Client: The target is a DUF2892 domain-containing protein from Eubacteriales.

Target sequence: MRFCLPATSIKVWLNTDQEVNDVVFETIISNIRYYAKKSRDEIIQRQLILDEEWDIDRVIETGTGAIVILGALLTWLTKNKSWALLSGIGGAFLLKHALYGWSPLLSCIRGEGVRTQTEIMAEKTLLEVLKEDPDYLTEDRIRDIVLSII

Starting minibinder: GLQRHIRIHKEQREKVAEVVDDPELAQQFIDEVREEAKEEGIDDDELDYMIDAAEERLKKGDEAKLYWVLGKAKTRLIMLQ

Structure prediction before any mutation:
């Protein structure tokens, strides 16, 4: 068996309510319209900000990692083995996200506007196209590019 | 590379759009993708996942996700050949 698992971004998009996905999509379109009026330097600064944006995988990894550590620490400090269950729950959520692209936390985190790596990459790619040919990007072309990348 | 991928995915999404609201035709499209992958000897976990996901979304009546994921599945099949 090869260790080649399907990308979590595809799984996340499929498991996110379409209304939330639509908000993410319209936000990308709105951002591209905004930066179409901006200088090349301003577009580059936006791309640098996007390089630092946490994707959904990083947010979930950090959150579940913190939960696992907290469970272990509370078990040790309180001498109450029941806190180890908290670590187990954190580990299970992480594993379910990694394998199936869904966890009980997904809806809340996506609803707060946290994007997948491919959604962030789509905006970065559109900004790159915008720097090369500002008049190329119609709304239809933006939609085609986003749908292909995500 | 990327421009070719965008063009192919758009083309496949347009083909899927013709069948997405008829469950029998959509299932036939899914079956054809699955059979073509088998005939070409393609063993790809991501393709298998997308085909299965398309079938699940067809059962749920989720046309938007079916439109997108089935288009991606066919595109990936084409790119793997």
């Amino acid at each position: 068996m090869r260790f080649c698992l399907p990308a979590t971004s595809i799984k996340v998009w499929l498991n996110t309510d379409q209304e939330v996905n639509d908000v993410v999509f319209e936000t990308i379109i709105s951002n591209i319209r905004y930066y179409a009026k901006k200088s090349r330097d301003e577009i580059i600064q936006r791309q640098l900000i996007l390089d630092e944006e946490w994707d959904i995988d990083r947010v979930i990894e950090t959150g579940t990692g913190a939960i696992v550590i907290l469970g272990a620490l509370l078990t040790w400090l309180t001498k109450n083995k029941s806190w180890a269950l908290l670590s187990g729950i954190g580990g299970a959520f992480l594993l379910k996200h990694a394998l199936y692209g869904w966890s009980p936390l997904l809806s809340c985190i996506r609803g707060e506007g946290v994007r997948t790596q491919t959604e962030i990459m789509a905006e970065k790619t559109l900004l790159e196209v915008l720097k090369e040919d500002p008049d190329y990007l119609t709304e239809d072309r933006i939609r085609d590019i986003v749908l292909s990348i995500i | 590379g990327l421009q070719r991928h965008i063009r192919i995915h758009k083309e496949q999404r347009e083909k899927v759009a013709e069948v997405v609201d008829d469950p029998e035709l959509a299932q036939q499209f899914i079956d054809e993708v699955r059979e073509e992958a088998k005939e070409e000897g393609i063993d790809d976990d991501e393709l298998d996942y997308m085909i299965d996901a398309a079938e699940e979304r067809l059962k749920k009546g989720d046309e938007a996700k079916l439109y997108w994921v089935l288009g991606k599945a066919k595109t990936r099949l084409i790119m793997l050949q």

Consultant: Every structure and effect we discuss is a model's prediction, plausible but untested by experiment.

Client: What does E46→D + Y49→F do to the binder?

Consultant: Predicted affinity falls. In the binder's third helix, E46 rests against target I10, while Y49 covers target P6, I10, K11 and L14. The shorter D46 only grazes A7, and F49, lacking the hydroxyl, keeps just K11 and L14. Losing cover over I10 may be the cost, though either swap could be responsible. The starting design remains the baseline.

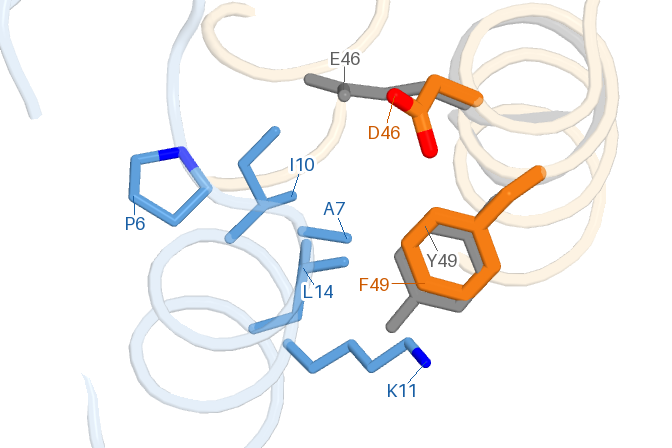
E46→D + Y49→F beside target P6, A7, I10, K11 and L14, with old side chains gray, new ones orange and target residues blue. Each close-up shows one of several predicted models, with close polar atoms joined by dashes; the text follows the consensus of the predictions, so the two can differ.

Client: How about I6→L, in the first helix?

Consultant: Predicted binding is reduced. I6 lies against target D144, I145 and S148, whereas leucine reaches only I145. The two side chains are the same size, so shape probably matters: isoleucine branches right next to the backbone, and leucine one carbon farther out.

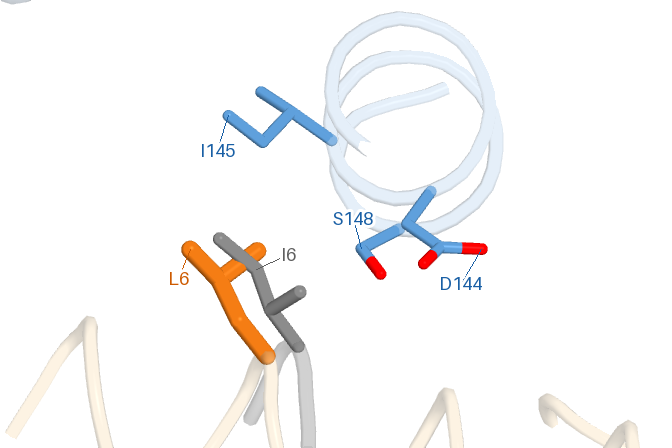
I6→L with target D144, I145 and S148.

Client: And D44→Q + R57→Q?

Consultant: Predicted binding is essentially unchanged. Binder D44, in a loop, only brushes target R2, and Q44 finds no lasting partner. In the third helix, Q57 still touches target L14 but lacks the arginine's hydrogen bond to its backbone. That bond seems dispensable here, and the baseline stays as it is.

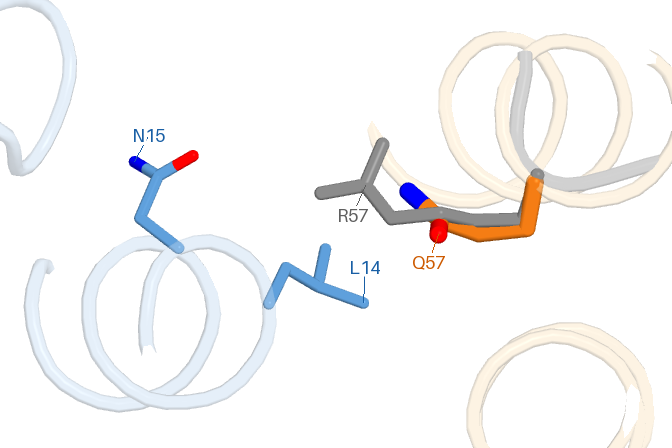
R57→Q near target L14 and N15.

Client: What happens with R13→M + V69→A?

Consultant: Predicted affinity is far lower, and the model cannot place the binder reliably. In the baseline, R13 in the first helix forms a salt bridge with target D144 and leans on L147, while V69 in the fourth helix meets target L14. Methionine cannot pair with a charge and alanine offers less hydrophobic surface, so either loss could matter.

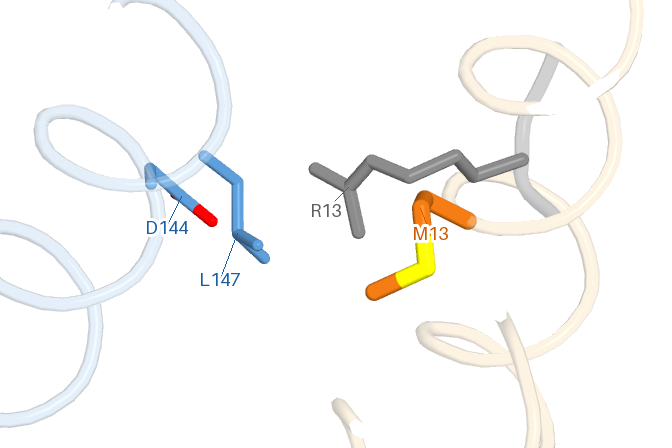
R13→M with target D144 and L147.

Client: What about E46→R alone?

Consultant: This swap is predicted to diminish binding sharply, leaving no trustworthy pose. E46's modest contact with target I10 hardly explains so large an effect. One possibility is that a positive charge is unwelcome near this part of the target, which includes K11.

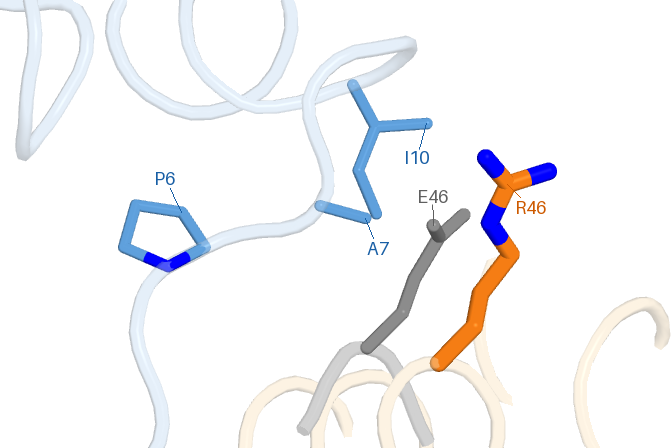
E46→R near target P6, A7 and I10.

Client: Suppose we take E46→I + Y49→F.

Consultant: Predicted affinity drops steeply, again without a dependable pose. Isoleucine might seem a natural partner for target I10, but it removes the binder's negative charge there. Since F49 still allowed a pose when paired with D46, I suspect the missing acid, although this variant does not isolate it.

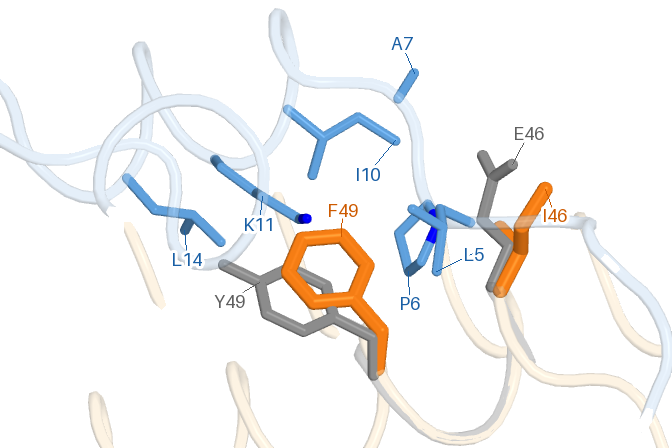
E46→I + Y49→F laid onto the baseline's pose, with target L5, P6, A7, I10, K11 and L14.

Client: Does H5→L make a difference?

Consultant: Predicted binding stays about the same. H5, in the first helix, sits against target S148, which leucine barely reaches. Elsewhere, binder K65 gains a hydrogen bond to the backbone of target L14. The small differences may offset each other, and the baseline keeps H5.

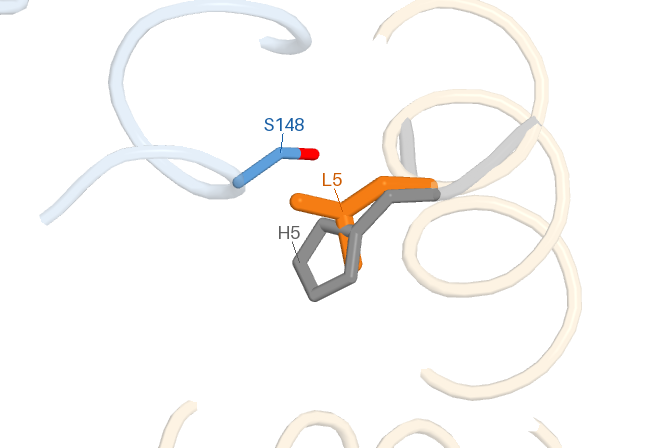
H5→L beside target S148.

Client: How does I6→V fare?

Consultant: Predicted affinity rises. Valine keeps isoleucine's contacts with target D144, I145 and S148. Nearby, binder H5 switches from resting on S148 to hydrogen bonding with it, while H9 loses its own bond to that serine. Valine shares the early branch that leucine lacks, and its smaller bulk may let the helix sit more comfortably. This variant becomes the baseline.

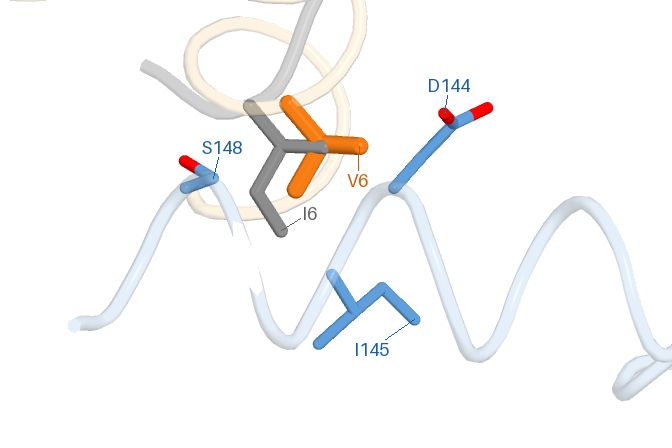
I6→V with target D144, I145 and S148.

Client: What of K10→R + D43→F?

Consultant: Predicted binding is effectively unchanged. In the first helix, arginine preserves the lysine's contact and salt bridge with target D144, so either positive side chain seems to serve. Binder position 43 lies in a loop and has no consistent target contact with either residue. Neither swap is carried forward.

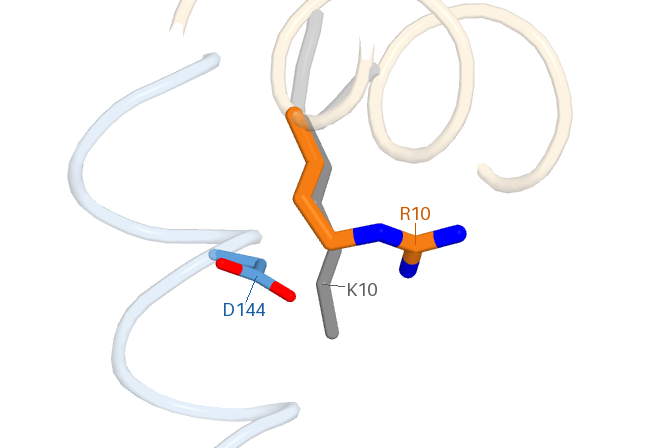
K10→R beside target D144.

Client: And Y49→W + A64→H?

Consultant: Predicted affinity is lower. Tryptophan keeps target I10, K11 and L14 but loses P6, and binder R57 no longer rests on L14. In the fourth helix, H64 adds a hydrogen bond to target Q18, which alanine only touched. The larger ring at 49 may fit poorly, but the two effects cannot be separated.

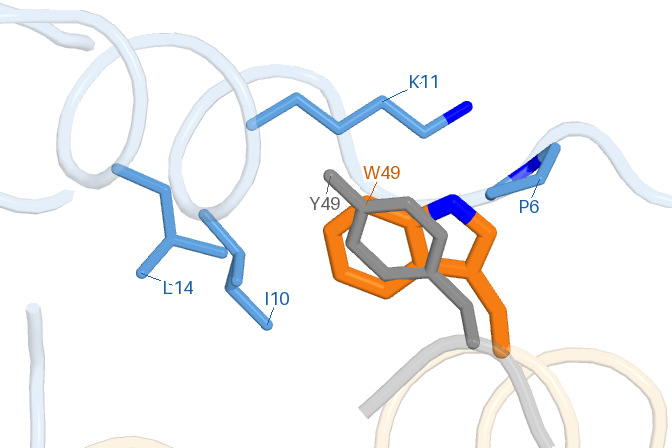
Y49→W with target P6, I10, K11 and L14.

Client: What comes of H5→Y + V6→A?

Consultant: The pair is predicted to diminish binding. Y5 touches target S148 without the histidine's hydrogen bond, although binder H9 regains one. A6 holds only I145, giving up D144 and S148, and binder K65 slips off target W13. Alanine is plausibly too small here, though the tyrosine may share the blame.

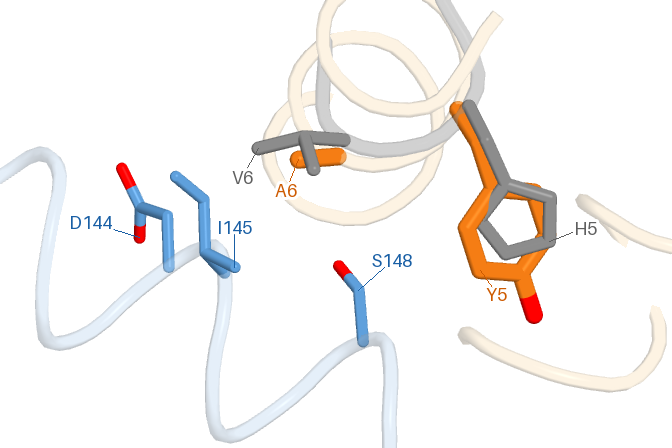
H5→Y + V6→A with target D144, I145 and S148.

Client: How about Q3→M + A64→K?

Consultant: Predicted binding is improved. Near the start of the first helix, Q3 scarcely meets target Y136, while the more hydrophobic methionine settles against both Y136 and I145. K64 keeps the contact with target Q18 and is long enough to form a salt bridge with D22. Either or both could account for the gain, and both enter the baseline.

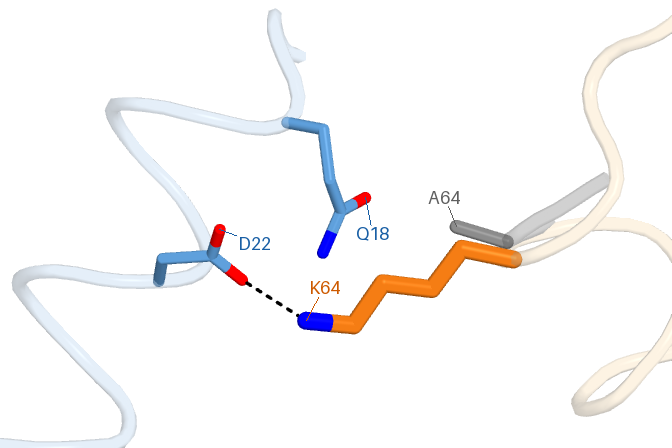
A64→K with target Q18 and D22.

Client: What does K10→H + K64→H give?

Consultant: Predicted affinity falls a long way. H10 hydrogen bonds to target D144 and H64 to target Q18, but the lysines' salt bridges to D144 and D22 are gone. Histidine is shorter and mostly uncharged at neutral pH, so its hydrogen bonds are probably poor substitutes. How the loss divides between the sites is unknown.

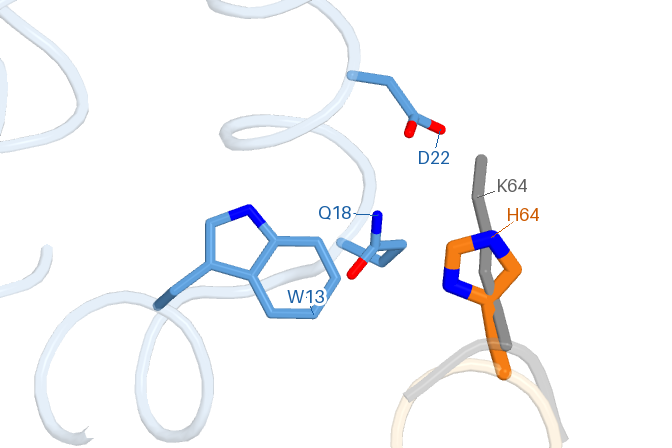
K64→H near target W13, Q18 and D22.

Client: And M3→F?

Consultant: Predicted binding holds roughly steady. Phenylalanine stays on target Y136 and trades I145 for V129. This patch appears to accept either a flexible or an aromatic hydrophobic side chain, and the baseline retains M3.

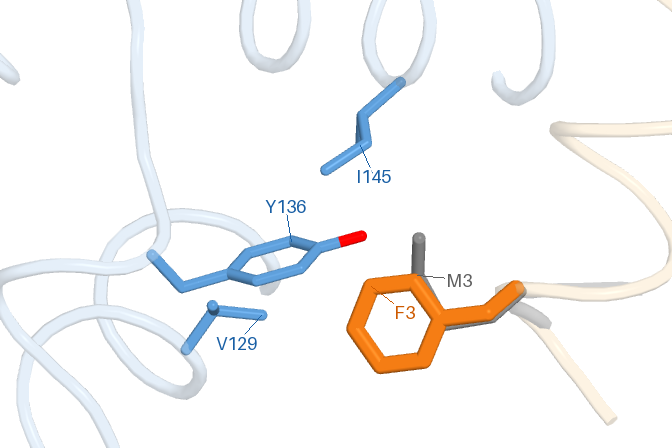
M3→F with target V129, Y136 and I145.

Client: What about W68→H + K72→H, in the fourth helix?

Consultant: Together they are predicted to boost binding. W68 spans target I10, W13, L14, L147 and I150, and hydrogen bonds to the L147 backbone. The smaller H68 touches only W13 and I150, bonding to the I150 backbone instead. H72 replaces the lysine's bond to the S148 backbone with one to that of L147, and also rests on S148 and I150.

The binder's first helix adjusts too: L2 moves from target I149 to T125, H5 now lies against S148 and bonds to its backbone, and V6 leaves S148. The two histidines may fit the target's C-terminal end better as a pair, despite the lost tryptophan surface. Both join the baseline.

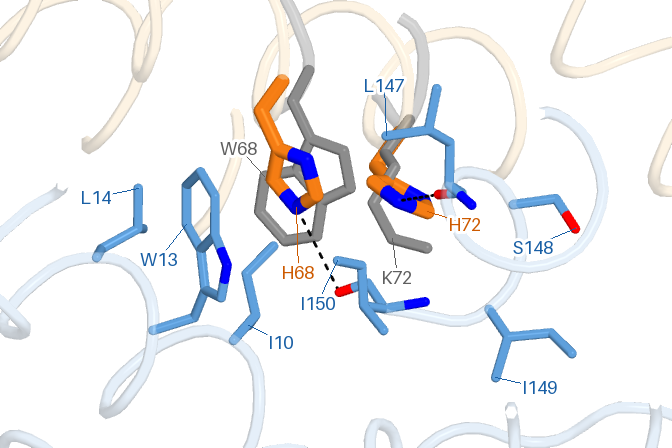
W68→H + K72→H with target I10, W13, L14 and L147 through I150.

Client: How does K65→H + V69→I turn out?

Consultant: Predicted binding is reduced. K65, also in the fourth helix, runs along target W13, L14 and Q18 and hydrogen bonds to the backbones of L14 and T16. Histidine loses Q18 and the bond to L14. I69 adds target I10 to its L14 contact, while binder L2 leaves T125. Histidine's shorter reach is a plausible cause, though the swaps are not tested apart.

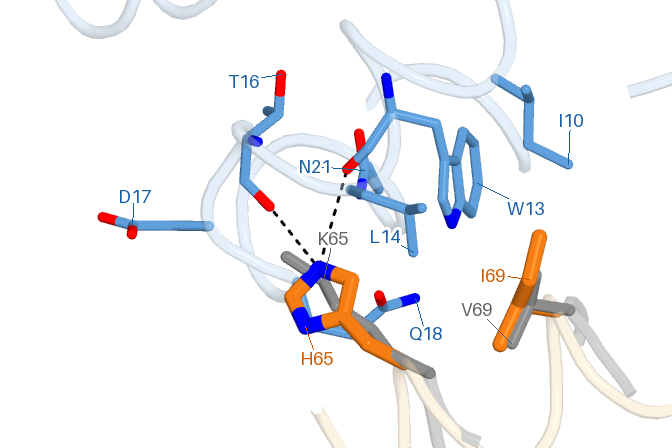
K65→H + V69→I near target I10, W13, L14, T16 and Q18.

Client: What is the effect of E46→M?

Consultant: Predicted affinity is much lower, and no convincing pose emerges. In this baseline E46 only skims target P6 and A7, so its contacts do not explain the result. Arginine, isoleucine and methionine at 46 all coincide with losing the pose, while aspartate does not, which suggests that the negative charge matters.

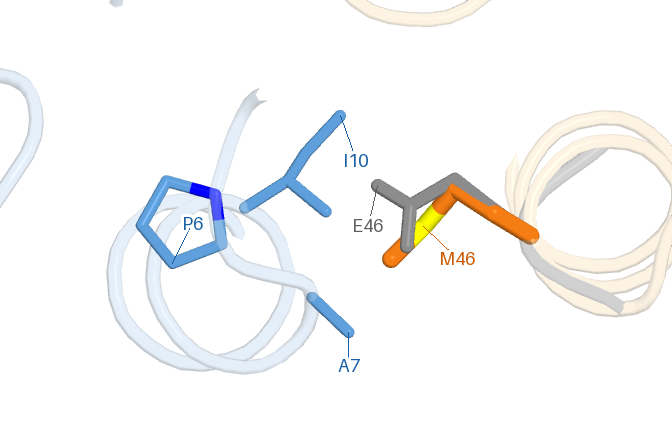
E46→M laid onto the baseline's pose, near target P6, A7 and I10.

Client: And K65→L?

Consultant: Predicted binding is greatly reduced. Leucine still touches target W13, L14 and Q18, but it has no amino group to donate hydrogen bonds to the L14 and T16 backbones. A new bond from binder E46 to the backbone of target A7 does not compensate. Because this swap comes alone, it is good evidence that the lysine's charged tip matters.

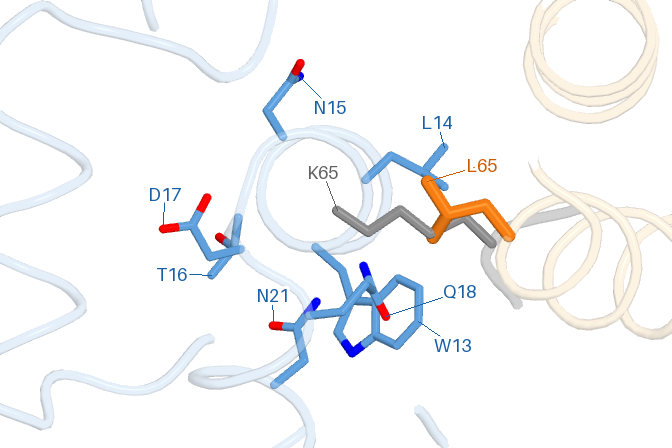
K65→L beside the target stretch from W13 to Q18, with N21.

Client: What happens with R13→H + K65→R?

Consultant: Predicted affinity falls heavily. H13 loses the salt bridge to target D144 and the contact with L147, with no stable replacement. R65 keeps both backbone hydrogen bonds but loses target Q18. Elsewhere, binder H9 gains a bond to the L147 backbone and H72 leaves I150. The loss of R13 looks the likelier cause, echoing the M13 variant, but neither variant changes it alone.

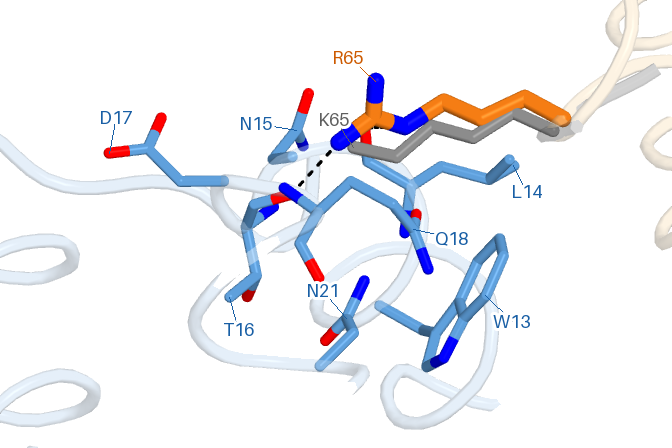
K65→R beside the target stretch from W13 to Q18, with N21.

Client: Which design comes out best overall?

Consultant: The one carrying Q3→M + I6→V + A64→K + W68→H + K72→H. Its predicted affinity is far higher than that of the starting design, and the model is confident of its interface.

Final sequence: GLMRHVRIHKEQREKVAEVVDDPELAQQFIDEVREEAKEEGIDDDELDYMIDAAEERLKKGDEKKLYHVLGHAKTRLIMLQ

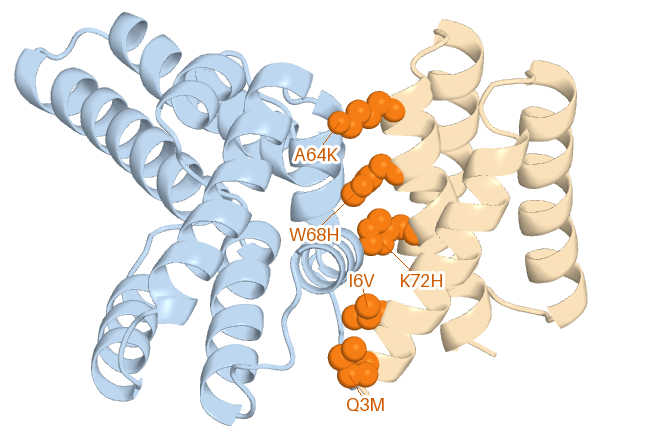
The whole final complex, with the target pale blue, the binder pale orange and the side chains that differ from the start as orange spheres.

Client: So what does this target want from a binder?

Consultant: The predictions favor a binder that engages both ends of the target chain. Toward the C-terminus, target D144 pairs with long, positive side chains: lysine or arginine at binder position 10, and arginine at 13. Position 6 favors a compact, early-branching side chain against I145, with valine ahead of isoleucine. Methionine or phenylalanine at 3 covers Y136, and histidines at 68 and 72, favored as a pair, hydrogen bond to the backbone of the target's last few residues.

Toward the N-terminus, binder Y49 and V69 cover the hydrophobic surface around target I10 and L14. K65 supplies both length and a tip that bonds to the L14 and T16 backbones, and K64 reaches D22. Position 46 favors glutamate despite its sparse contacts. Binder positions 5, 43, 44 and 57 look more forgiving.

The predictions argue against removing the acid at 46, putting leucine at 6 or 65, or trading the salt-bridging residues for histidine. Variants with alanine at 6 or another aromatic ring at 49 also have lower predicted affinity, though those swaps only appear alongside others.